User: The target is the C-terminal domain-containing antirepressor protein from Pseudomonas, and my binder is an antibody Fv.

Target sequence: MNRTVKEAAQVLGIAESKLRDHLRSIKALNRDGTLAARHIGGGKLFMDSRVTTPERLGIRKHYAVLKVTEAGIDWLAKQLGIEIKEIPQKDSAA

Starting design: VH: QVQLVQSGAEVKKPGASVKVSCKAFGYTLTISYVHWVRQAPGQGLEWVGWINMAYGNTNYAQKFQGRVTMTRDTSISTAYMELSRLRSDDTAVYYCARYNWRLGAFDIWGQGTMVTVSS VL: DIQMTQSPSSVSASVGDRVTIACRASESISNDLNWYQQRPGKAPQLLIYAASNLHSGVPSRFSGSGSGTDFTLTINSLQPEDFATYYCQQNKDFRATFGGGTKLEIK

Co-folded model of the target and the binder:
């Protein structure tokens, strides 16, 4: 299960802004907010490519959203000193 | 359950350096961020800076930039703060504190280390 | 830098009194404000986090309120152990700025 930073912060029980502060302090993010090269392919964080098309303007925009894997949640919890007793499932009851 | 235990009091002369230690005990053997806060006699609390225990990177208050060095030894769960070129107005109790990310606050404090700078 | 202004700097009160301590931030810090109690010769202890949440083990006679720039700590029915110094601290920018403190003394 892959989560946005907001969803990861919810699982960790902290504010999204505080999680982003931590990510910047460990230099996981470049200045432009993209994933730093040394974290690419590490199985914890990744950039998920997205395309949006604002219909009124007819312009396709490509951007990437930072995602946190299940291993990434465990990794961040250990870094932050947070005990996670239960990790919510986004798609548990289909 | 987590305790922070600091090194003992120090008496130093102006121009010397002091290194204070802060050791973590409890279930969480690695504290993610340790902040240092000082308090001169009869004065308020003053933030000195923080260190990330996992990565060793730091952030210092501007007032201490160039004189303070924070380090850690993860193998013994210990943070250090070293202050150089001591002056009499560096006389203070120096505290280490754990930042609790769920609370957004300092929930565990060391007992404090008195550093006295006198001729 | 975010500046934190506490008032009053000291207050004299009797056991059983109600005391209110104010803290003002130089810019909005939303609810990112904490209160600490420091007894003489001791380390500070967390009382209230996120403006209004009591930390575990803190008696219900303590309460916090406010948001933005103006915050209040209230102590109802003072007890002997409440005579201490109180500090506010902002948590907006991960650089921990403290107020100047309020010393609560026995009248």
């Amino acid at each position: 299960m892959n989560r946005t930073v907001k969803e990861a912060a919810q699982v960790l029980g902290i504010a999204e802004s505080k999680l982003r502060d931590h990510l910047r302090s460990i230099k996981a993010l470049n200045r432009d907010g993209t994933l730093a090269a040394r974290h690419i392919g590490g199985g914890k964080l990744f950039m998920d490519s997205r395309v949006t098309t604002p219909e009124r303007l007819g312009i396709r925009k490509h951007y990437a959203v930072l995602k946190v894997t299940e291993a990434g949640i465990d990794w961040l919890a250990k870094q932050l000193g947070i005990e996670i007793k239960e990790i919510p499932q986004k798609d548990s009851a289909a | 359950q987590v305790q922070l235990v600091q090194s003992g009091a120090e008496v130093k002369k102006p121009g010397a350096s002091v290194k204070v230690s802060c050791k973590a005990f409890g279930y969480t053997l690695t504290i993610s961020y340790v902040h240092w806060v000082r308090q001169a006699p009869g004065q308020g609390l003053e933030w000195v800076g923080w260190i990330n225990m996992a990565y060793g990177n730091t952030n210092y208050a501007q007032k201490f930039q160039g004189r303070v060095t924070m380090t850690r030894d993860t193998s013994i769960s210990t943070a250090y703060m070293e202050l150089s070129r001591l002056r009499s107005d560096d006389t203070a109790v120096y505290y280490c504190a754990r930042y609790n990310w769920r609370l957004g606050a300092f929930d565990i404090w060391g007992q404090g280390t008195m550093v006295t700078v006198s001729s | 830098d975010i500046q934190m202004t506490q008032s009053p700097s000291s207050v004299s009160a009797s056991v059983g009194d109600r005391v209110t301590i104010a803290c003002r931030a130089s810019e909005s810090i939303s609810n990112d404000l904490n209160w600490y109690q420091q007894r003489p010769g001791k380390a500070p202890q967390l009382l209230i986090y996120a403006a209004s949440n009591l930390h575990s083990g803190v008696p219900s006679r303590f309460s916090g309120s406010g948001s933005g720039t103006d915050f209040t700590l209230t102590i109802n029915s003072l007890q002997p152990e409440d005579f201490a110094t109180y500090y506010c601290q902002q948590n907006k920018d991960f650089r921990a700025t403290f107020g100047g403190g309020t010393k609560l003394e026995i009248k």

What site does the antibody cover?

Model: A largely helical surface, around target K18, H22, S25 and I26 in one stretch and Q79 and L80 in another, with adjoining loops. All structures and binding effects here come from a prediction model, not from laboratory measurement. Numbering runs sequentially along each chain, without an antibody scheme.

User: I need a binder at least as good as the parent, meaning the best design so far. Does heavy-chain Y to I at position 33 clear that bar?

Model: No, it is predicted to fall far short. Heavy-chain Y33, in CDR-H1, rests against target H22 and hydrogen bonds to H22 and S25. Isoleucine has neither the ring nor the hydroxyl, a likely cause, though the variant has no reliable pose to inspect.

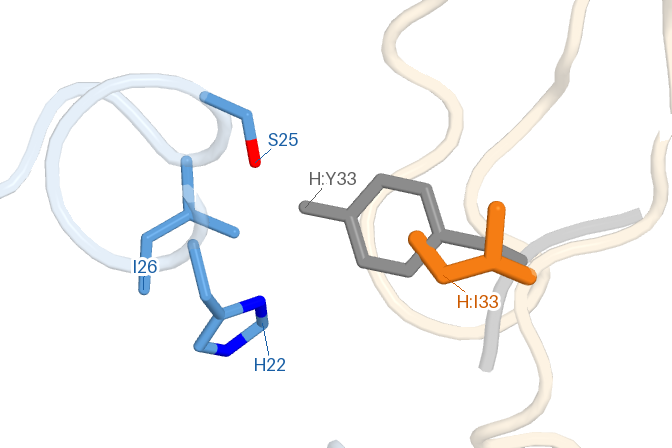
Heavy-chain Y to I at position 33, laid onto the parent's pose near target H22, S25 and I26, with the old side chain gray, the new one orange and target residues blue. Each close-up shows one of several predicted models, with close polar atoms joined by dashes; the text follows the consensus of the predictions, so the two can differ.

User: Is heavy-chain Y to L at position 33 an upgrade?

Model: No, it is a large predicted downgrade, and the model cannot place the antibody with confidence. Leucine branches differently from isoleucine but appears no more able to replace tyrosine's contacts with target H22 and S25.

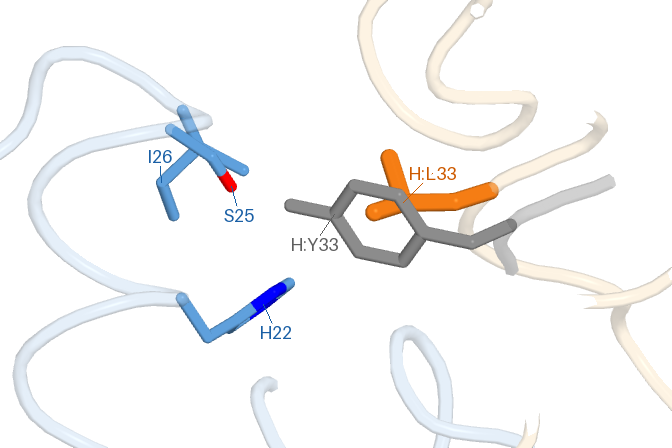
Heavy-chain Y to L at position 33, with target H22, S25 and I26.

User: Is heavy-chain Y to W at position 33 deleterious to binding?

Model: Yes, it is predicted to be deleterious, though less severely than the aliphatic swaps. The pose is again uncertain. An aromatic ring may partly substitute against target H22, but tryptophan is bulkier and lacks tyrosine's hydroxyl.

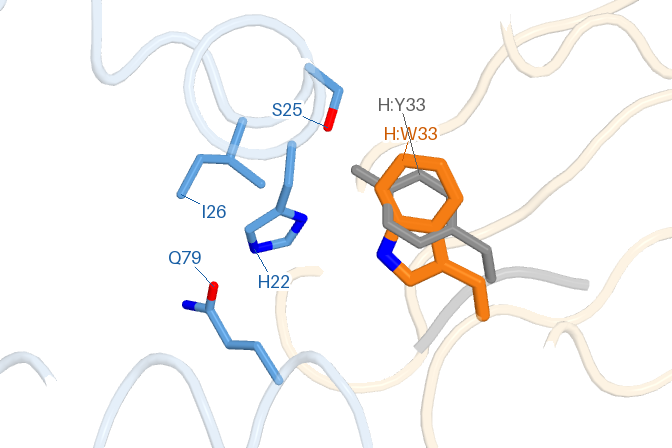
Heavy-chain Y to W at position 33, with target H22, S25, I26 and Q79.

User: Would heavy-chain S to G at position 32 and W to F at position 101, plus light-chain D to G at position 93, disrupt binding?

Model: No, predicted binding looks undisturbed. In CDR-H1, heavy-chain S32 touches target L80 and hydrogen bonds to the Q79 and L80 backbone, whereas glycine bonds to Q79 backbone to backbone. In CDR-H3, heavy-chain F101 keeps tryptophan's packing against target K18, H22 and L80 and adds I14. Light-chain G93, in CDR-L3, grazes target D21, where aspartate had no lasting contact. Neighbouring residues gain contacts too, but gains and losses may cancel. The swaps are not carried forward.

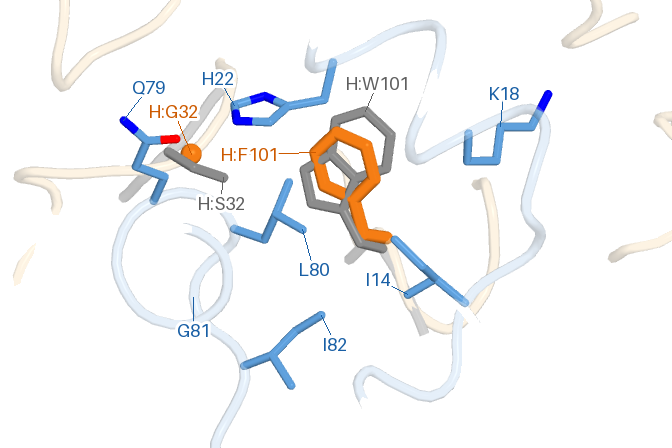
Heavy-chain W to F at position 101 and S to G at position 32, with target I14, K18, H22, Q79 and L80.

User: Does light-chain N to D at position 91 at least equal the parent?

Model: Yes, it is expected to match it. Light-chain N91, in CDR-L3, hydrogen bonds through its backbone to target K18. Aspartate keeps that bond and adds a salt bridge, whose benefit may be offset by the cost of stripping water from the charges. The parent stays.

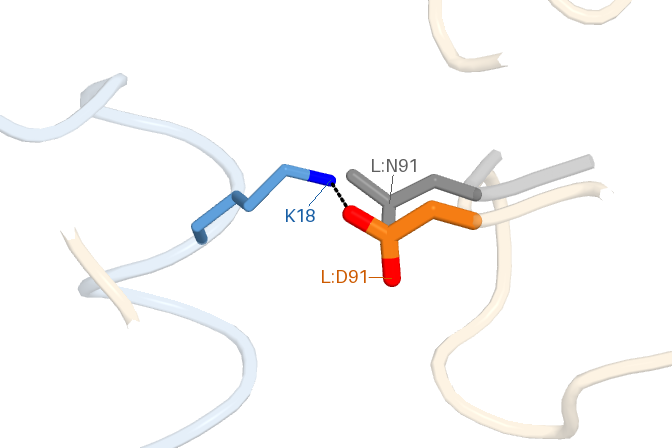
Light-chain N to D at position 91, with target K18.

User: Is heavy-chain S to H at position 32 an upgrade over the parent?

Model: No, it is modelled as a steep downgrade, with no dependable pose. Serine sits close against the backbone of target Q79 and L80, where an imidazole ring probably cannot fit.

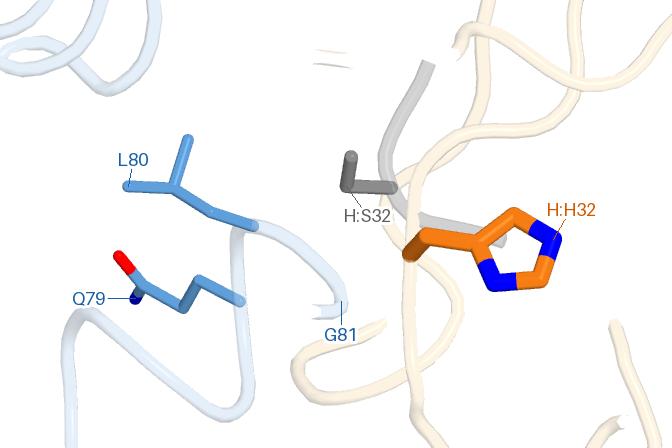
Heavy-chain S to H at position 32, with target Q79, L80 and G81.

User: Is light-chain N to Q at position 91 deleterious?

Model: Yes, computed binding is worse. The antibody's placement is uncertain, so the fate of the backbone bond to target K18 is unknown. Since asparagine and aspartate are both tolerated, glutamine's extra length may be the problem.

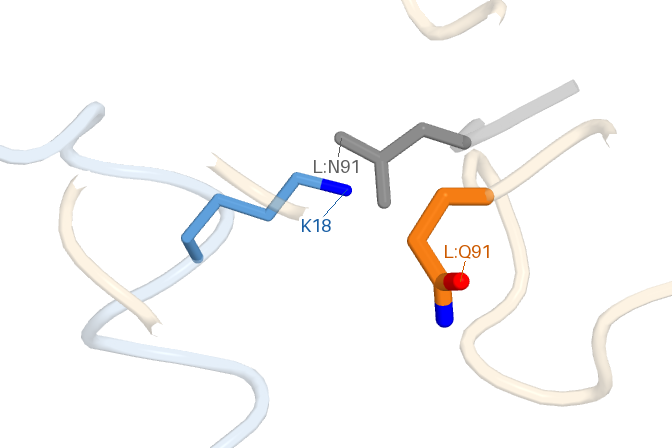
Light-chain N to Q at position 91, with target K18.

User: Would heavy-chain N to I at position 52 disrupt binding?

Model: No, it greatly enhances predicted binding, and this variant becomes the parent. Heavy-chain N52, in CDR-H2, only brushes target H22 and I26, while isoleucine packs against S25. Hydrogen bonds from heavy-chain S32 to the target Q79 backbone and from heavy-chain Y33 to target S25 disappear. Replacing a poorly satisfied amide with nonpolar packing plausibly outweighs those losses.

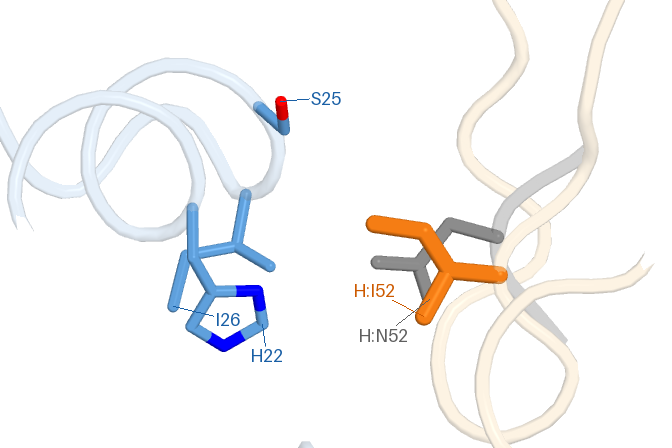
Heavy-chain N to I at position 52, with target H22, S25 and I26.

User: Does light-chain D to Q at position 32 clear the bar this parent sets?

Model: Yes, it matches it in the predictions, but is not kept. Light-chain D32, in CDR-L1, forms a salt bridge with target K18, whereas glutamine merely skims A15 and K18. Light-chain K92 loses its backbone bond to that lysine, and heavy-chain R102 its packing against target G13. A new hydrogen bond from light-chain N91 to target K18 may compensate.

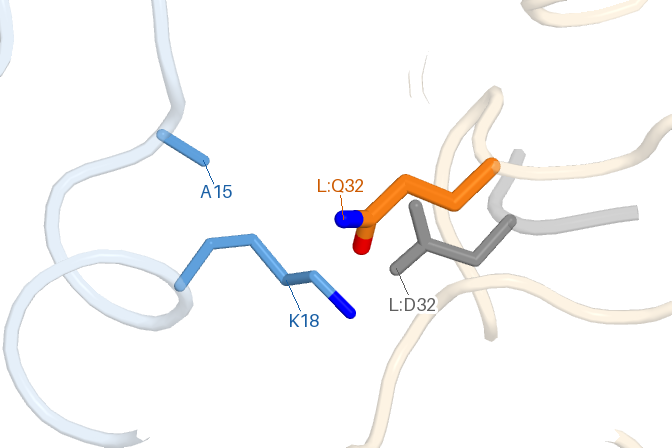
Light-chain D to Q at position 32, with target A15 and K18.

User: Is it an upgrade to combine heavy-chain S to G at position 32 and Y to I at position 55 with light-chain F to S at position 94?

Model: Yes, it is a predicted upgrade, and all three swaps pass into the new parent. Heavy-chain G32 gives up serine's bond to the target L80 backbone and lies lightly against Q79, L80 and G81. Heavy-chain I55, in CDR-H2, keeps tyrosine's packing against target I26 and Q79 but not its hydrogen bond to Q79. Light-chain S94, in CDR-L3, loses phenylalanine's faint contact with target S25. Heavy-chain A54 now meets target Q79, as does heavy-chain I52, which leaves S25. The loop may be settling differently, but no single swap can take the credit.

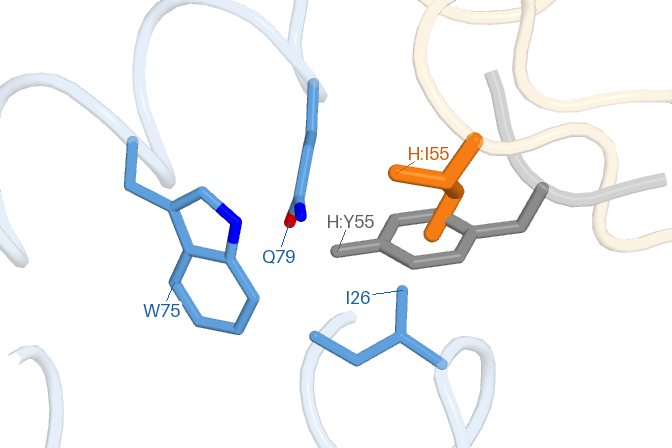
Heavy-chain Y to I at position 55, with target I26, W75 and Q79.

User: In this parent, is heavy-chain Y to L at position 33 deleterious?

Model: Yes, it is predicted to be severely deleterious, and no trustworthy pose emerges. Here tyrosine packs against and hydrogen bonds to target H22 without the S25 bond, suggesting that the histidine contact is what leucine cannot replace.

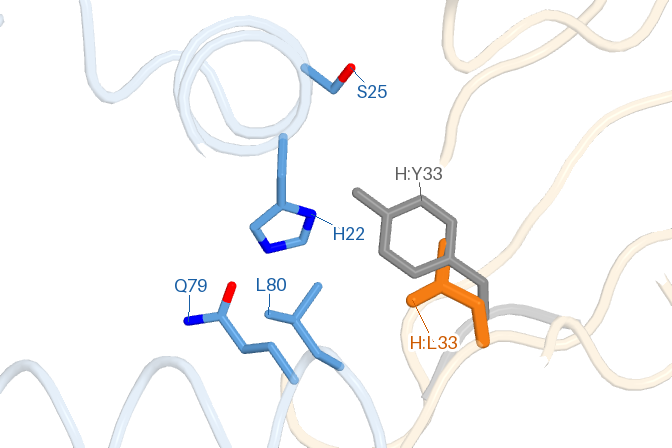
Heavy-chain Y to L at position 33, with target H22, S25, Q79 and L80.

User: Would heavy-chain G to R at position 32 and I to L at position 52, plus light-chain D to Y at position 32, disrupt binding?

Model: Yes, modelled binding is badly disrupted. In the parent, heavy-chain G32 lies beside target Q79 through G81, heavy-chain I52 touches Q79, and light-chain D32 pairs with target K18. The swaps add bulk, move a branch and remove a charge, respectively. With no settled pose, this variant cannot separate their effects.

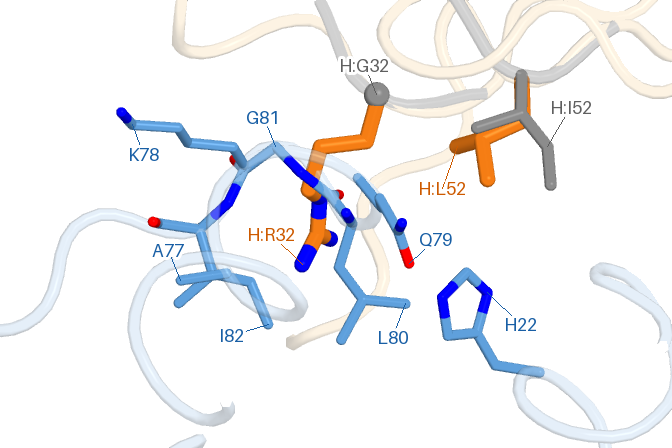
Heavy-chain I to L at position 52 and G to R at position 32, laid onto the parent's pose near target H22 and A77 through I82.

User: Does heavy-chain G to R at position 32 alone hold level with the parent?

Model: No, it is expected to fall far short, with no reliable placement. Arginine probably crowds target Q79, L80 and G81, which even glycine reaches. This swap could account for the preceding loss by itself, leaving the other two unjudged.

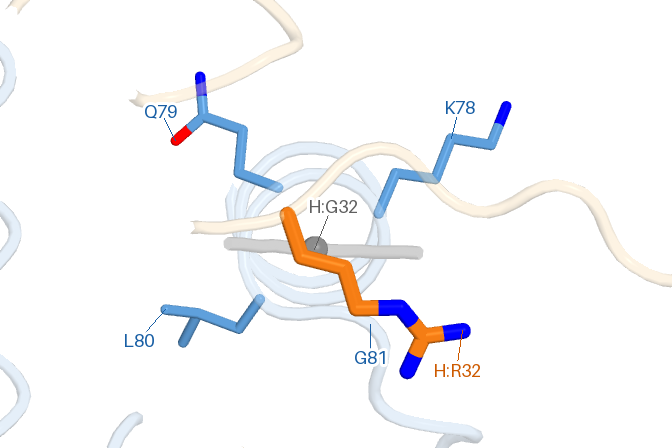
Heavy-chain G to R at position 32, with target K78, Q79, L80 and G81.

User: Is heavy-chain A to G at position 54 an upgrade?

Model: No, it is a predicted sideways move, so alanine stays. Removing this CDR-H2 methyl group ends its packing against target Q79, and heavy-chain R102 loses a hydrogen bond to the target E83 backbone. Neither contact seems essential.

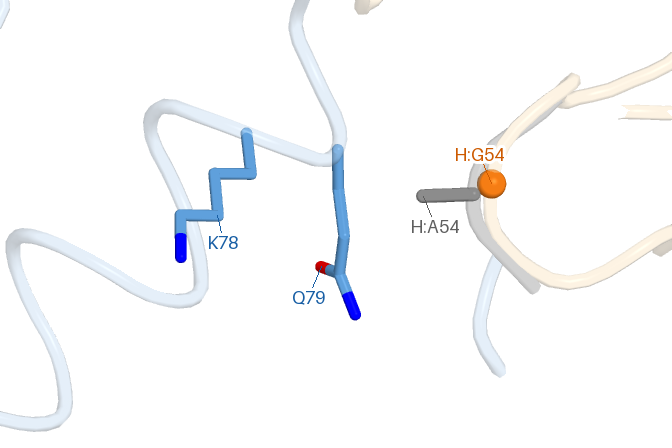
Heavy-chain A to G at position 54, with target K78 and Q79.

User: Is heavy-chain G to Y at position 32 deleterious?

Model: Yes, strongly so in the predictions, and the pose is unresolved. Like histidine and arginine, tyrosine is probably too large for the space beside target Q79, L80 and G81.

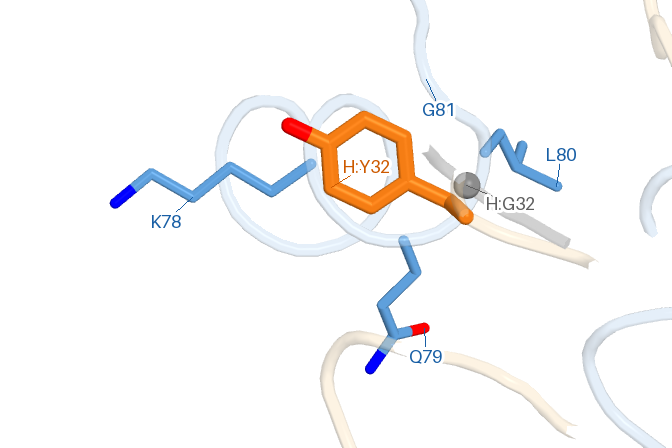
Heavy-chain G to Y at position 32, with target K78, Q79, L80 and G81.

User: Would heavy-chain I to M at position 55 disrupt binding?

Model: No, it enhances computed binding, and the swap is kept. Methionine packs against the same target residues as isoleucine, I26 and Q79, while heavy-chain I52 regains its contact with target S25. The flexible, unbranched side chain may follow this surface more closely and let its neighbour settle.

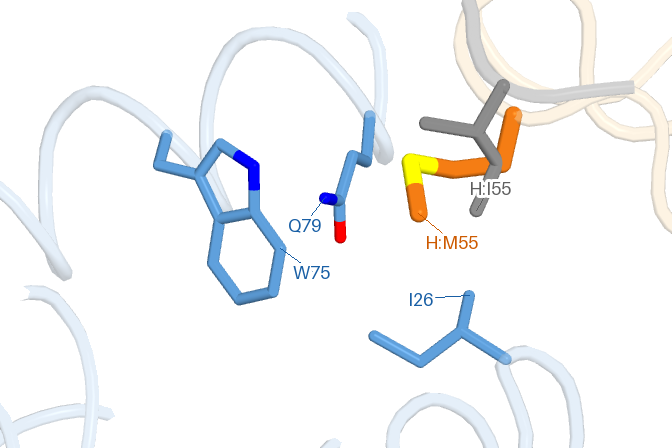
Heavy-chain I to M at position 55, with target I26, W75 and Q79.

User: Which variant ranks highest overall?

Model: That methionine variant, which has a confidently modelled interface and is predicted to bind far better than the starting design. Relative to the start, it carries heavy-chain S to G at position 32, N to I at position 52 and Y to M at position 55, plus light-chain F to S at position 94.

Its sequence is: VH: QVQLVQSGAEVKKPGASVKVSCKAFGYTLTIGYVHWVRQAPGQGLEWVGWIIMAMGNTNYAQKFQGRVTMTRDTSISTAYMELSRLRSDDTAVYYCARYNWRLGAFDIWGQGTMVTVSS VL: DIQMTQSPSSVSASVGDRVTIACRASESISNDLNWYQQRPGKAPQLLIYAASNLHSGVPSRFSGSGSGTDFTLTINSLQPEDFATYYCQQNKDSRATFGGGTKLEIK

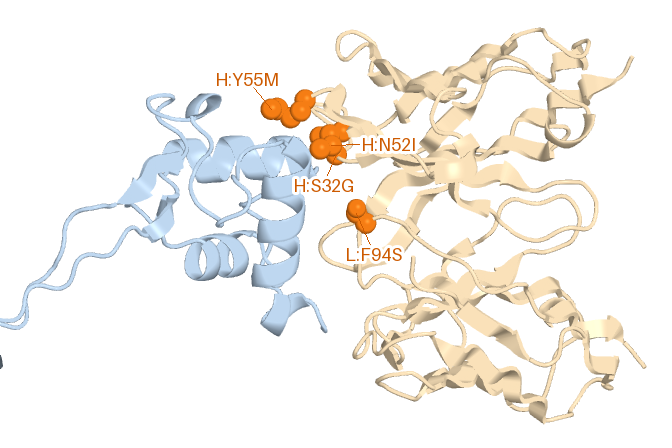
The whole final complex, with the target pale blue, the binder pale orange and side chains that differ from the start as orange spheres.

User: What does this target want from a binder?

Model: The predictions favor tyrosine at heavy-chain position 33, offering a ring and a hydrogen bond to target H22. They also favor nonpolar CDR-H2 packing, with heavy-chain I52 against target S25 and heavy-chain M55 against target I26 and Q79. Heavy-chain position 32 does best small, as glycine or serine.

Around these, heavy-chain W101 covers target I14, K18, H22, L80 and I82, and phenylalanine there is tolerated in a combined variant. Heavy-chain W50 meets target S25, while heavy-chain T30, N57 and R102 hydrogen bond to the target backbone, though no swap tests these residues. Light-chain D32, N91 and K92 hold target K18, where adding or removing a salt bridge changes predicted binding little.

The predictions argue against bulk at heavy-chain position 32, aliphatic residues or tryptophan at heavy-chain position 33, and the longer glutamine at light-chain position 91.